# Shaping a nanobody against an olive membrin-like protein

An aspartate sits on a helix of Membrin-11-like, from Olea europaea subsp. europaea, presenting a negative charge beside greasy leucine side chains. What should a nanobody offer such a mixed surface? Nothing here is tested in the laboratory: the structures and all changes in binding are computed predictions.

Target sequence: MATGGGGNLSELYSNSKRLLLKTRDALERLERLEYKSSSVSSSLSTSNGVVSGTSDDPSIVIRRDIIQIQSLCSDMDRLWRSIAAKSQRDLWKIKVKQVAEEVDSLKASLDKYVSRHQ

Starting nanobody: QVQLVESGGGLVQAGGSLRLSCAASGRTSDILGMGWFRQAQGKEREFVATILISLDTAYYTNSVKGRFTISRDDATNTVYLQMNSLKPEDTAIYYCAATVVLSVMNSYKPSAYNYWGQGTQVTVSS

This is the structural model for those sequences.
């Protein structure tokens, strides 16, 4: 058993929300660049915009972070079930479920982005 | 495959400092956790510190808090362990470890890590 380090439910939740925000911001930035490329292509009419495929492709980082959020959710799932007080257990169940739904939404958005650029 | 190469071990007097480095190479884009374990002679490998790469959040075993600091250079995929105020009981082989997904609750277990370095000896004389 670890004698130090974070792992309590509140800390895991805070970290999951921080990573969700970071990931959402990165995905929005990625989608903004797509919009700019499409707009430029429309303006040039005869030149196709080059699909961004640079060495700094952020989609890899976004997917990695989504996977980490899913791991945090799994940890939180194990913790809230062991809470003795029913009202606290019910509260945390809802909070963890909301994180899981947010990460599923981000994953779906990333999957659509990746599909559009294949 | 990920390869981990430790460096920076050696002999130091009690109260002294050492800085360990672990350079990761290969397919490193999948790595979400990197950390350090140590094994003293006749003992089992024990957790020292790990870092959650996505947030740069560090976790430590209690006996090293305040003395050791784990950090990461994102550009070089290198993790460092700054060890200050070293004690003879810190003497051990120090191993770098990496995992594709870090379970924070299980981060103290060697079985949570997919890749391991060959180790570097740290010896603290009294």
């Amino acid at each position: 058993m670890a004698t130090g380090g974070g792992g309590n439910l509140s800390e895991l939740y805070s970290n999951s929300k921080r990573l969700l925000l970071k990931t959402r911001d990165a995905l929005e930035r990625l989608e903004r660049l797509e919009y700019k490329s499409s707009s430029v292509s429309s303006s040039l009419s005869t030149s196709n915009g080059v699909v961004s495929g640079t060495s700094d492709d952020p989609s890899i980082v976004i997917r990695r972070d989504i996977i980490q959020i899913q791991s945090l959710c799994s940890d939180m799932d194990r913790l809230w079930r062991s809470i003795a007080a029913k009202s606290q257990r019910d509260l945390w169940k809802i909070k963890v479920k909301q994180v899981a739904e947010e990460v599923d939404s981000l994953k779906a958005s990333l999957d659509k982005y990746v599909s559009r650029h294949q | 495959q990920v390869q981990l190469v430790e460096s920076g071990g050696g002999l130091v007097q009690a109260g002294g400092s050492l800085r360990l480095s672990c350079a990761a190479s290969g397919r490193t884009s999948d790595i979400l956790g990197m950390g350090w374990f140590r094994q003293a002679q006749g003992k089992e490998r024990e957790f020292v510190a790990t870092i959650l790469i996505s947030l740069d959040t560090a976790y430590y075993t209690n006996s090293v808090k305040g003395r050791f600091t784990i950090s990461r250079d994102d550009a070089t995929n290198t993790v460092y362990l700054q060890m200050n105020s070293l004690k003879p009981e810190d003497t051990a082989i120090y191993y770098c470890a990496a995992t594709v997904v870090l379970s924070v609750m299980n981060s103290y277990k060697p079985s949570a890590y997919n890749y391991w370095g060959q180790g570097t000896q740290v010896t603290v004389s009294s």

Numbering runs sequentially along each chain, without an antibody scheme. At the start, the nanobody's CDR3 loop meets that aspartate, target Asp75, while CDR2 spans target residues from Asn15 to Lys22 and from Asp65 to Gln68. Each mutant is made from, and compared with, the best design so far, called the template.

## 1. Y108W

Problem: What happens when Y108W enlarges an aromatic ring in CDR3?

Solution: Binding is predicted to stay about the same, so the template stands. The binder's Tyr108 only grazes target Met1, whereas tryptophan rests against it. Closer contact with the tip of the chain brings no evident benefit.

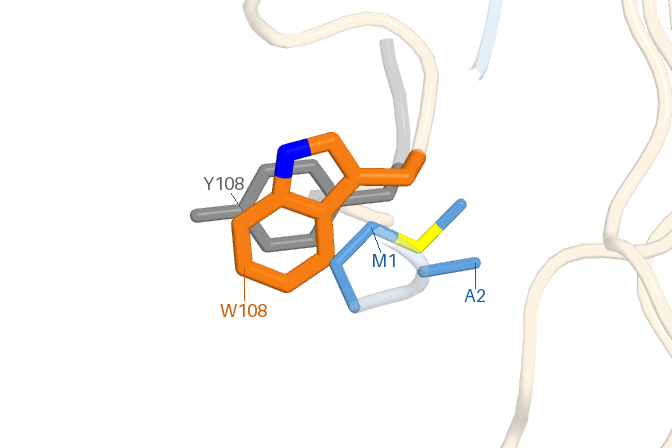
Y108W is shown with the old side chain in gray, the new one in orange, and target Met1 and Ala2 in blue. Each close-up shows one of several predicted models, with close polar atoms joined by dashes; a bond that most other predictions lack is treated as absent in the text.

## 2. L52E

Problem: L52E puts a negative charge in CDR2. How does the mutant fare?

Solution: It is expected to be a weaker binder and is dropped. The binder's Leu52 lies against target Gln68, but with glutamate the complex cannot be placed reliably. Shielding a carboxylate from water may be too costly here.

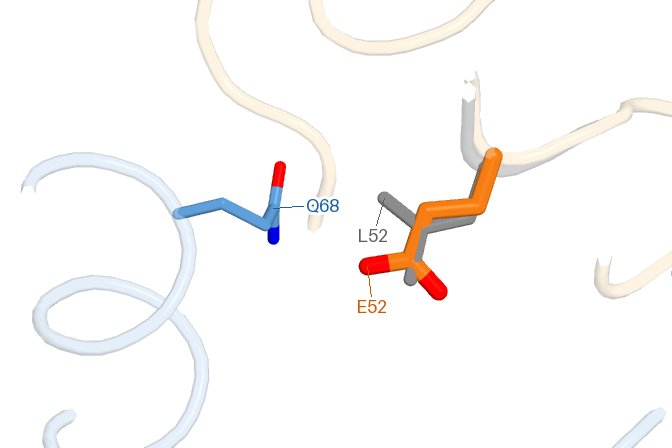
L52E is laid onto the earlier design's pose, beside target Gln68.

## 3. I53Y

Problem: What does I53Y do by trading a branched CDR2 side chain for a ring?

Solution: The predicted effect is negative, and isoleucine stays. The binder's Ile53 only brushes target Arg64, yet the mutant has no dependable docking arrangement. Perhaps tyrosine crowds or reshapes the loop.

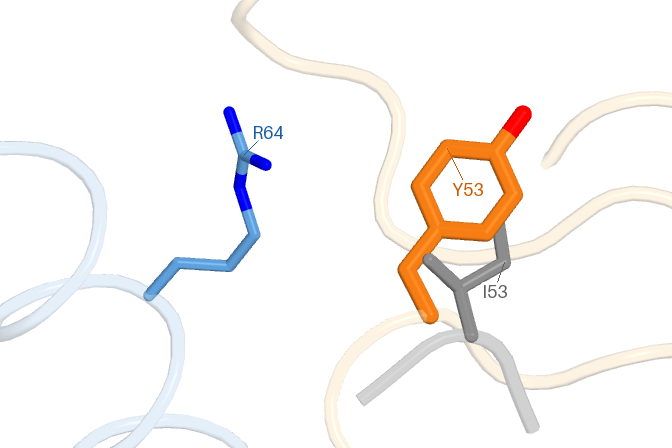
I53Y appears beside target Arg64.

## 4. S54G

Problem: S54G removes a small polar side chain from CDR2. What follows?

Solution: Predicted binding is essentially unchanged, and the template keeps serine. The binder's Ser54 touches target Leu19 and hydrogen-bonds to Asp65, with a backbone hydrogen bond to Lys22. Glycine retains only the backbone bond, suggesting that the side chain contributes little overall.

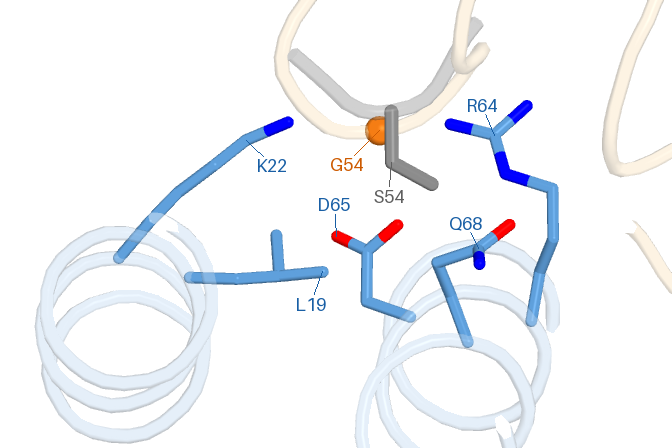
S54G is shown among target Leu19, Lys22, Arg64, Asp65 and Gln68.

## 5. Y108R

Problem: How does a positive charge in CDR3, from Y108R, affect binding?

Solution: The predicted effect is neutral, so the mutation is not kept. Arginine gives up tyrosine's faint contact with target Met1 and finds no lasting partner. Elsewhere, binder Ser54 and Leu55 replace Leu52 against target Gln68, and binder Tyr59 loses its hydrogen bond to target Asn15. These shifts may offset one another.

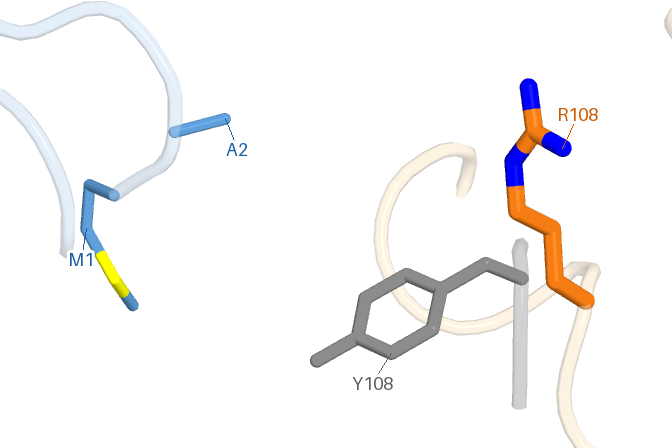
Y108R is drawn with target Met1 and Ala2.

## 6. Y108H

Problem: What about Y108H, which puts a smaller, polar ring at the same position?

Solution: This mutant is expected to bind about as well as the template, which remains. Histidine lies against target Gly4 and Gly5 instead of skimming Met1. This glycine-rich end is probably flexible, so touching it may be worth little.

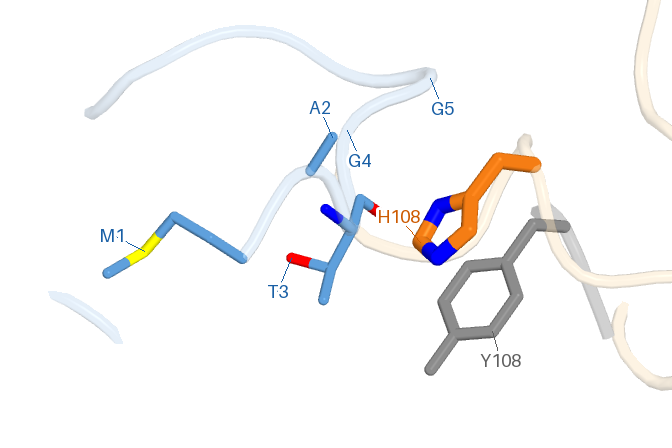
Y108H appears with the target stretch from Met1 to Gly5.

## 7. T57S

Problem: T57S takes a methyl group from CDR2 and keeps the hydroxyl. What is the result?

Solution: The mutation is predicted to weaken binding and is discarded. The binder's Thr57 makes only glancing contact with target Asn15 and Arg18, and the mutant's placement is uncertain. Such light contacts do not explain the loss.

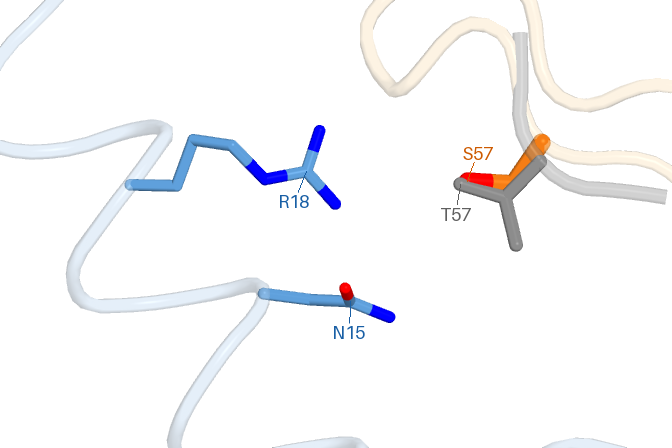
T57S is shown near target Asn15 and Arg18.

## 8. V104K

Problem: How does CDR3 respond to the long, charged side chain of V104K?

Solution: A weaker binder is expected, so valine stays. The binder's Val104 nestles against target Leu12 and makes a backbone hydrogen bond to Asp75. Lysine could in principle pair with that aspartate, but no reliable complex emerges. The spot probably suits a compact, nonpolar group.

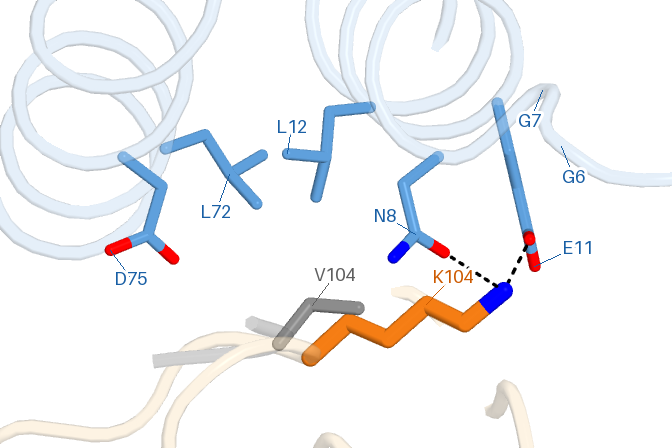
V104K is drawn with target residues including Glu11, Leu12, Leu72 and Asp75.

## 9. Y59T

Problem: Y59T replaces a CDR2 phenol with a short alcohol. What should we expect?

Solution: The predicted effect is negative, and the template is unchanged. The binder's Tyr59 hydrogen-bonds to target Asn15, while the mutant has no well-defined binding position. Threonine may lack the reach, or the ring may support nearby loops.

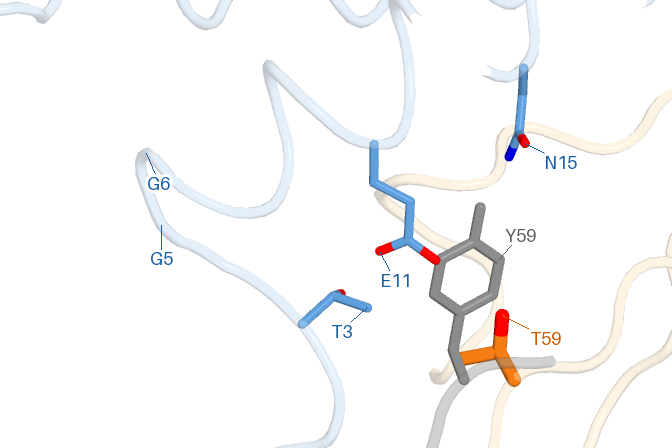
Y59T appears with target residues including Glu11 and Asn15.

## 10. L102S

Problem: What happens when L102S makes a CDR3 position small and polar?

Solution: It is predicted to strengthen binding, and this mutant becomes the template. The binder's Leu102 makes backbone hydrogen bonds to target Gln68 and Ser71, and serine keeps the bond to Ser71. CDR2 also shifts: binder Ser54 and Leu55 settle against target Gln68 in place of binder Leu52, while releasing target Lys22 and Arg18. The gain may come from this resettling, though no single contact explains it.

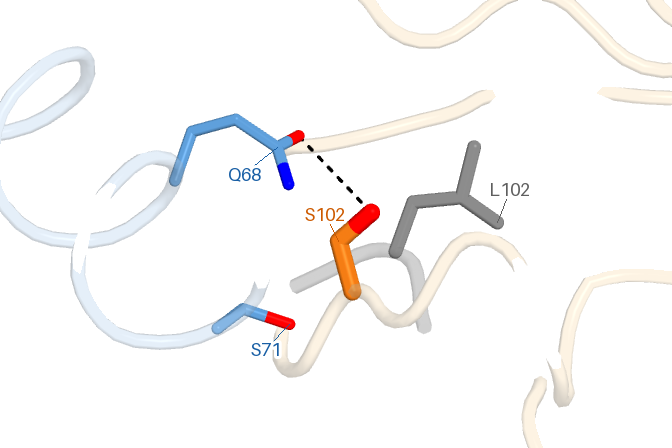
L102S is shown beside target Gln68 and Ser71.

## 11. S102F

Problem: S102F now puts a large aromatic ring at that position. How does it compare?

Solution: Little change in binding is predicted, so serine stays. The binder's Phe102 leans on target Gln68 and makes backbone hydrogen bonds to it and Ser71, and CDR2 returns to its earlier contacts. In this template, the two arrangements seem about equally favorable.

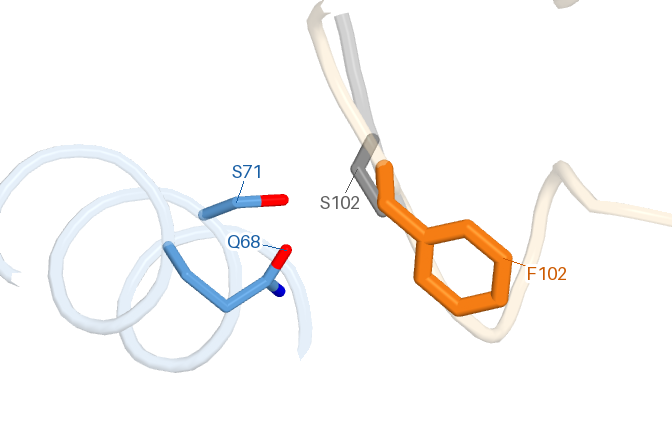
S102F is drawn with target Gln68 and Ser71.

## 12. M105L

Problem: M105L exchanges one hydrophobic CDR3 residue for another. What is the effect?

Solution: The mutant is expected to be a much stronger binder and becomes the template. Methionine and leucine both fit against target Asp75, Arg78 and Leu79, with a backbone hydrogen bond to Asp75. The differences lie elsewhere: binder Asn106 gains a hydrogen bond to target Arg78, binder Arg72 no longer sits near the like-charged target Arg64, and binder Val104 leaves target Gly6. Leucine, branched and less flexible, may seat the loop more favorably.

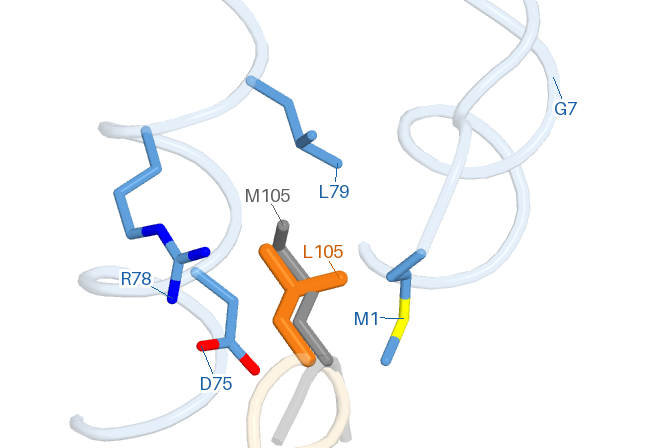
M105L appears with target residues including Asp75, Arg78 and Leu79.

## 13. S102F

Problem: With binder Leu105 in place, what does S102F do?

Solution: Now the predicted effect is positive, and the mutation joins the template. In this background, binder Ser102 hydrogen-bonds only to target Gln68, whereas phenylalanine makes backbone bonds to both Gln68 and Ser71. Binder Leu52, Ser54 and Leu55 regain target Gln68, Lys22 and Arg18 respectively, at the expense of other CDR2 contacts. The same mutation was neutral beside methionine, so its value appears to depend on position 105.

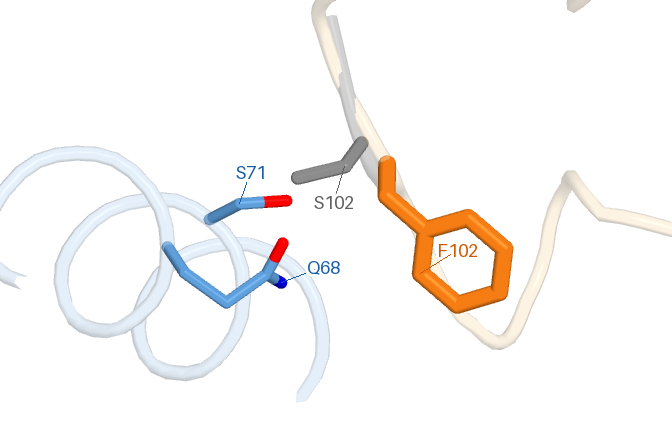
S102F is shown next to target Gln68 and Ser71.

## 14. L105R

Problem: L105R brings a positive charge into CDR3. Which way does binding go?

Solution: The mutation is predicted to weaken binding greatly and is rejected. The binder's Leu105 sits against target Asp75, Arg78 and Leu79, while the mutant cannot be docked with confidence. Repulsion from Arg78 and lost nonpolar packing plausibly outweigh any attraction to Asp75.

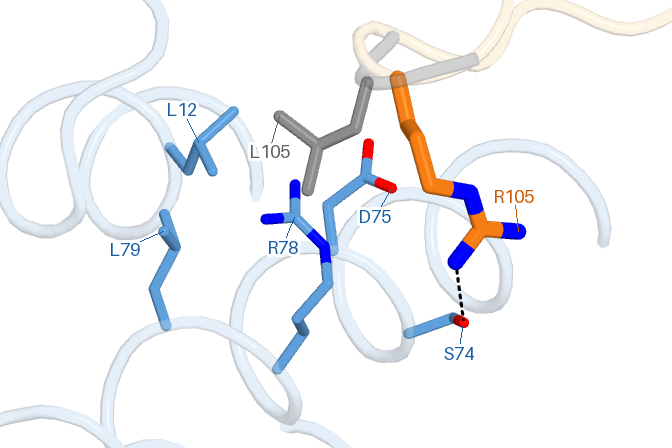
L105R is drawn among target Leu12, Ser74, Asp75, Arg78 and Leu79.

## 15. N106G

Problem: What comes of removing a CDR3 amide side chain with N106G?

Solution: This mutant is expected to be a weaker binder, so asparagine stays. The binder's Asn106 hydrogen-bonds to target Arg78, and glycine makes no persistent contact. The missing bond is a likely cause, perhaps along with a looser loop.

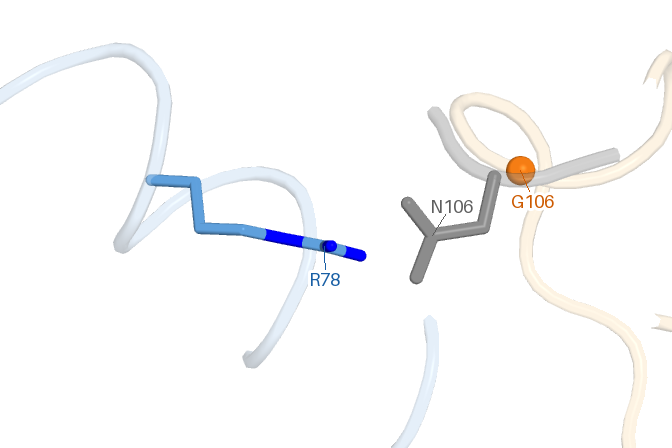
N106G appears beside target Arg78.

## 16. L105I

Problem: L105I moves a side-chain branch closer to the CDR3 backbone. How does it fare?

Solution: Predicted binding is about level, and the template keeps leucine. Isoleucine still meets target Asp75 and Arg78 and adds Gly7, but loses Leu79 and the backbone hydrogen bond to Asp75. Either branched hydrophobic shape seems acceptable.

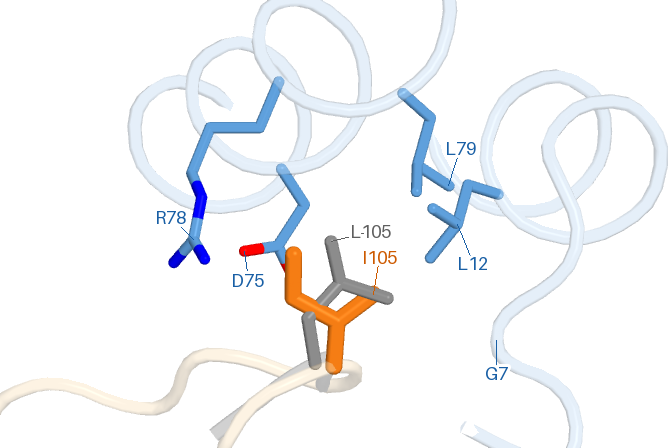
L105I is shown with target Gly7, Leu12, Asp75, Arg78 and Leu79.

## What the target wants

The best design is mutant 13, which carries L102F/M105L relative to the start. It is predicted to bind much more strongly than the starting nanobody, with a confidently modelled interface.

Final sequence: QVQLVESGGGLVQAGGSLRLSCAASGRTSDILGMGWFRQAQGKEREFVATILISLDTAYYTNSVKGRFTISRDDATNTVYLQMNSLKPEDTAIYYCAATVVFSVLNSYKPSAYNYWGQGTQVTVSS

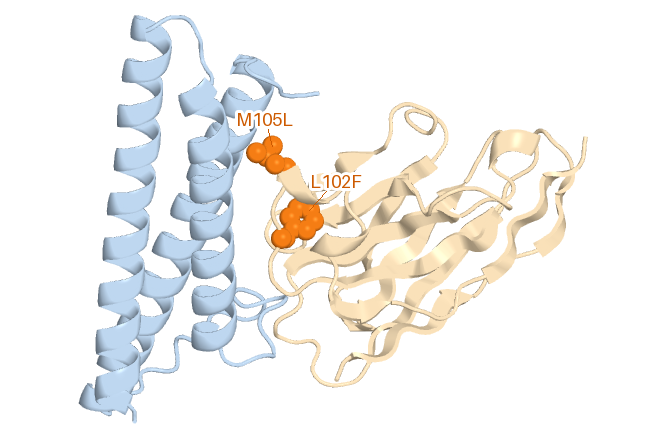
The whole final complex shows the target in pale blue, the binder in pale orange and the L102F/M105L side chains as orange spheres.

The predictions favor a CDR3 that gathers around target Asp75, with hydrogen bonds from binder Ser103 and the backbone at positions 104 and 105. Nonpolar side chains accompany those bonds: valine at 104 against target Leu12, and leucine or isoleucine at 105. Binder Asn106 supplies a polar partner for target Arg78. Binder position 102 bonds through the backbone to target Gln68 and Ser71, and favors phenylalanine over serine once Leu105 is present.

Across the site, binder Leu32, Leu52 and Leu55 cover target Arg64, Gln68 and the patch around Leu19. The predictions also favor keeping binder Ile53, Thr57 and Tyr59, although none holds a steady target contact in the final complex. Binder position 54 tolerates glycine, and 108 accepts varied chemistry. What the predictions advise against is charge where the binder makes nonpolar contact: glutamate at 52, lysine at 104 and, above all, arginine at 105.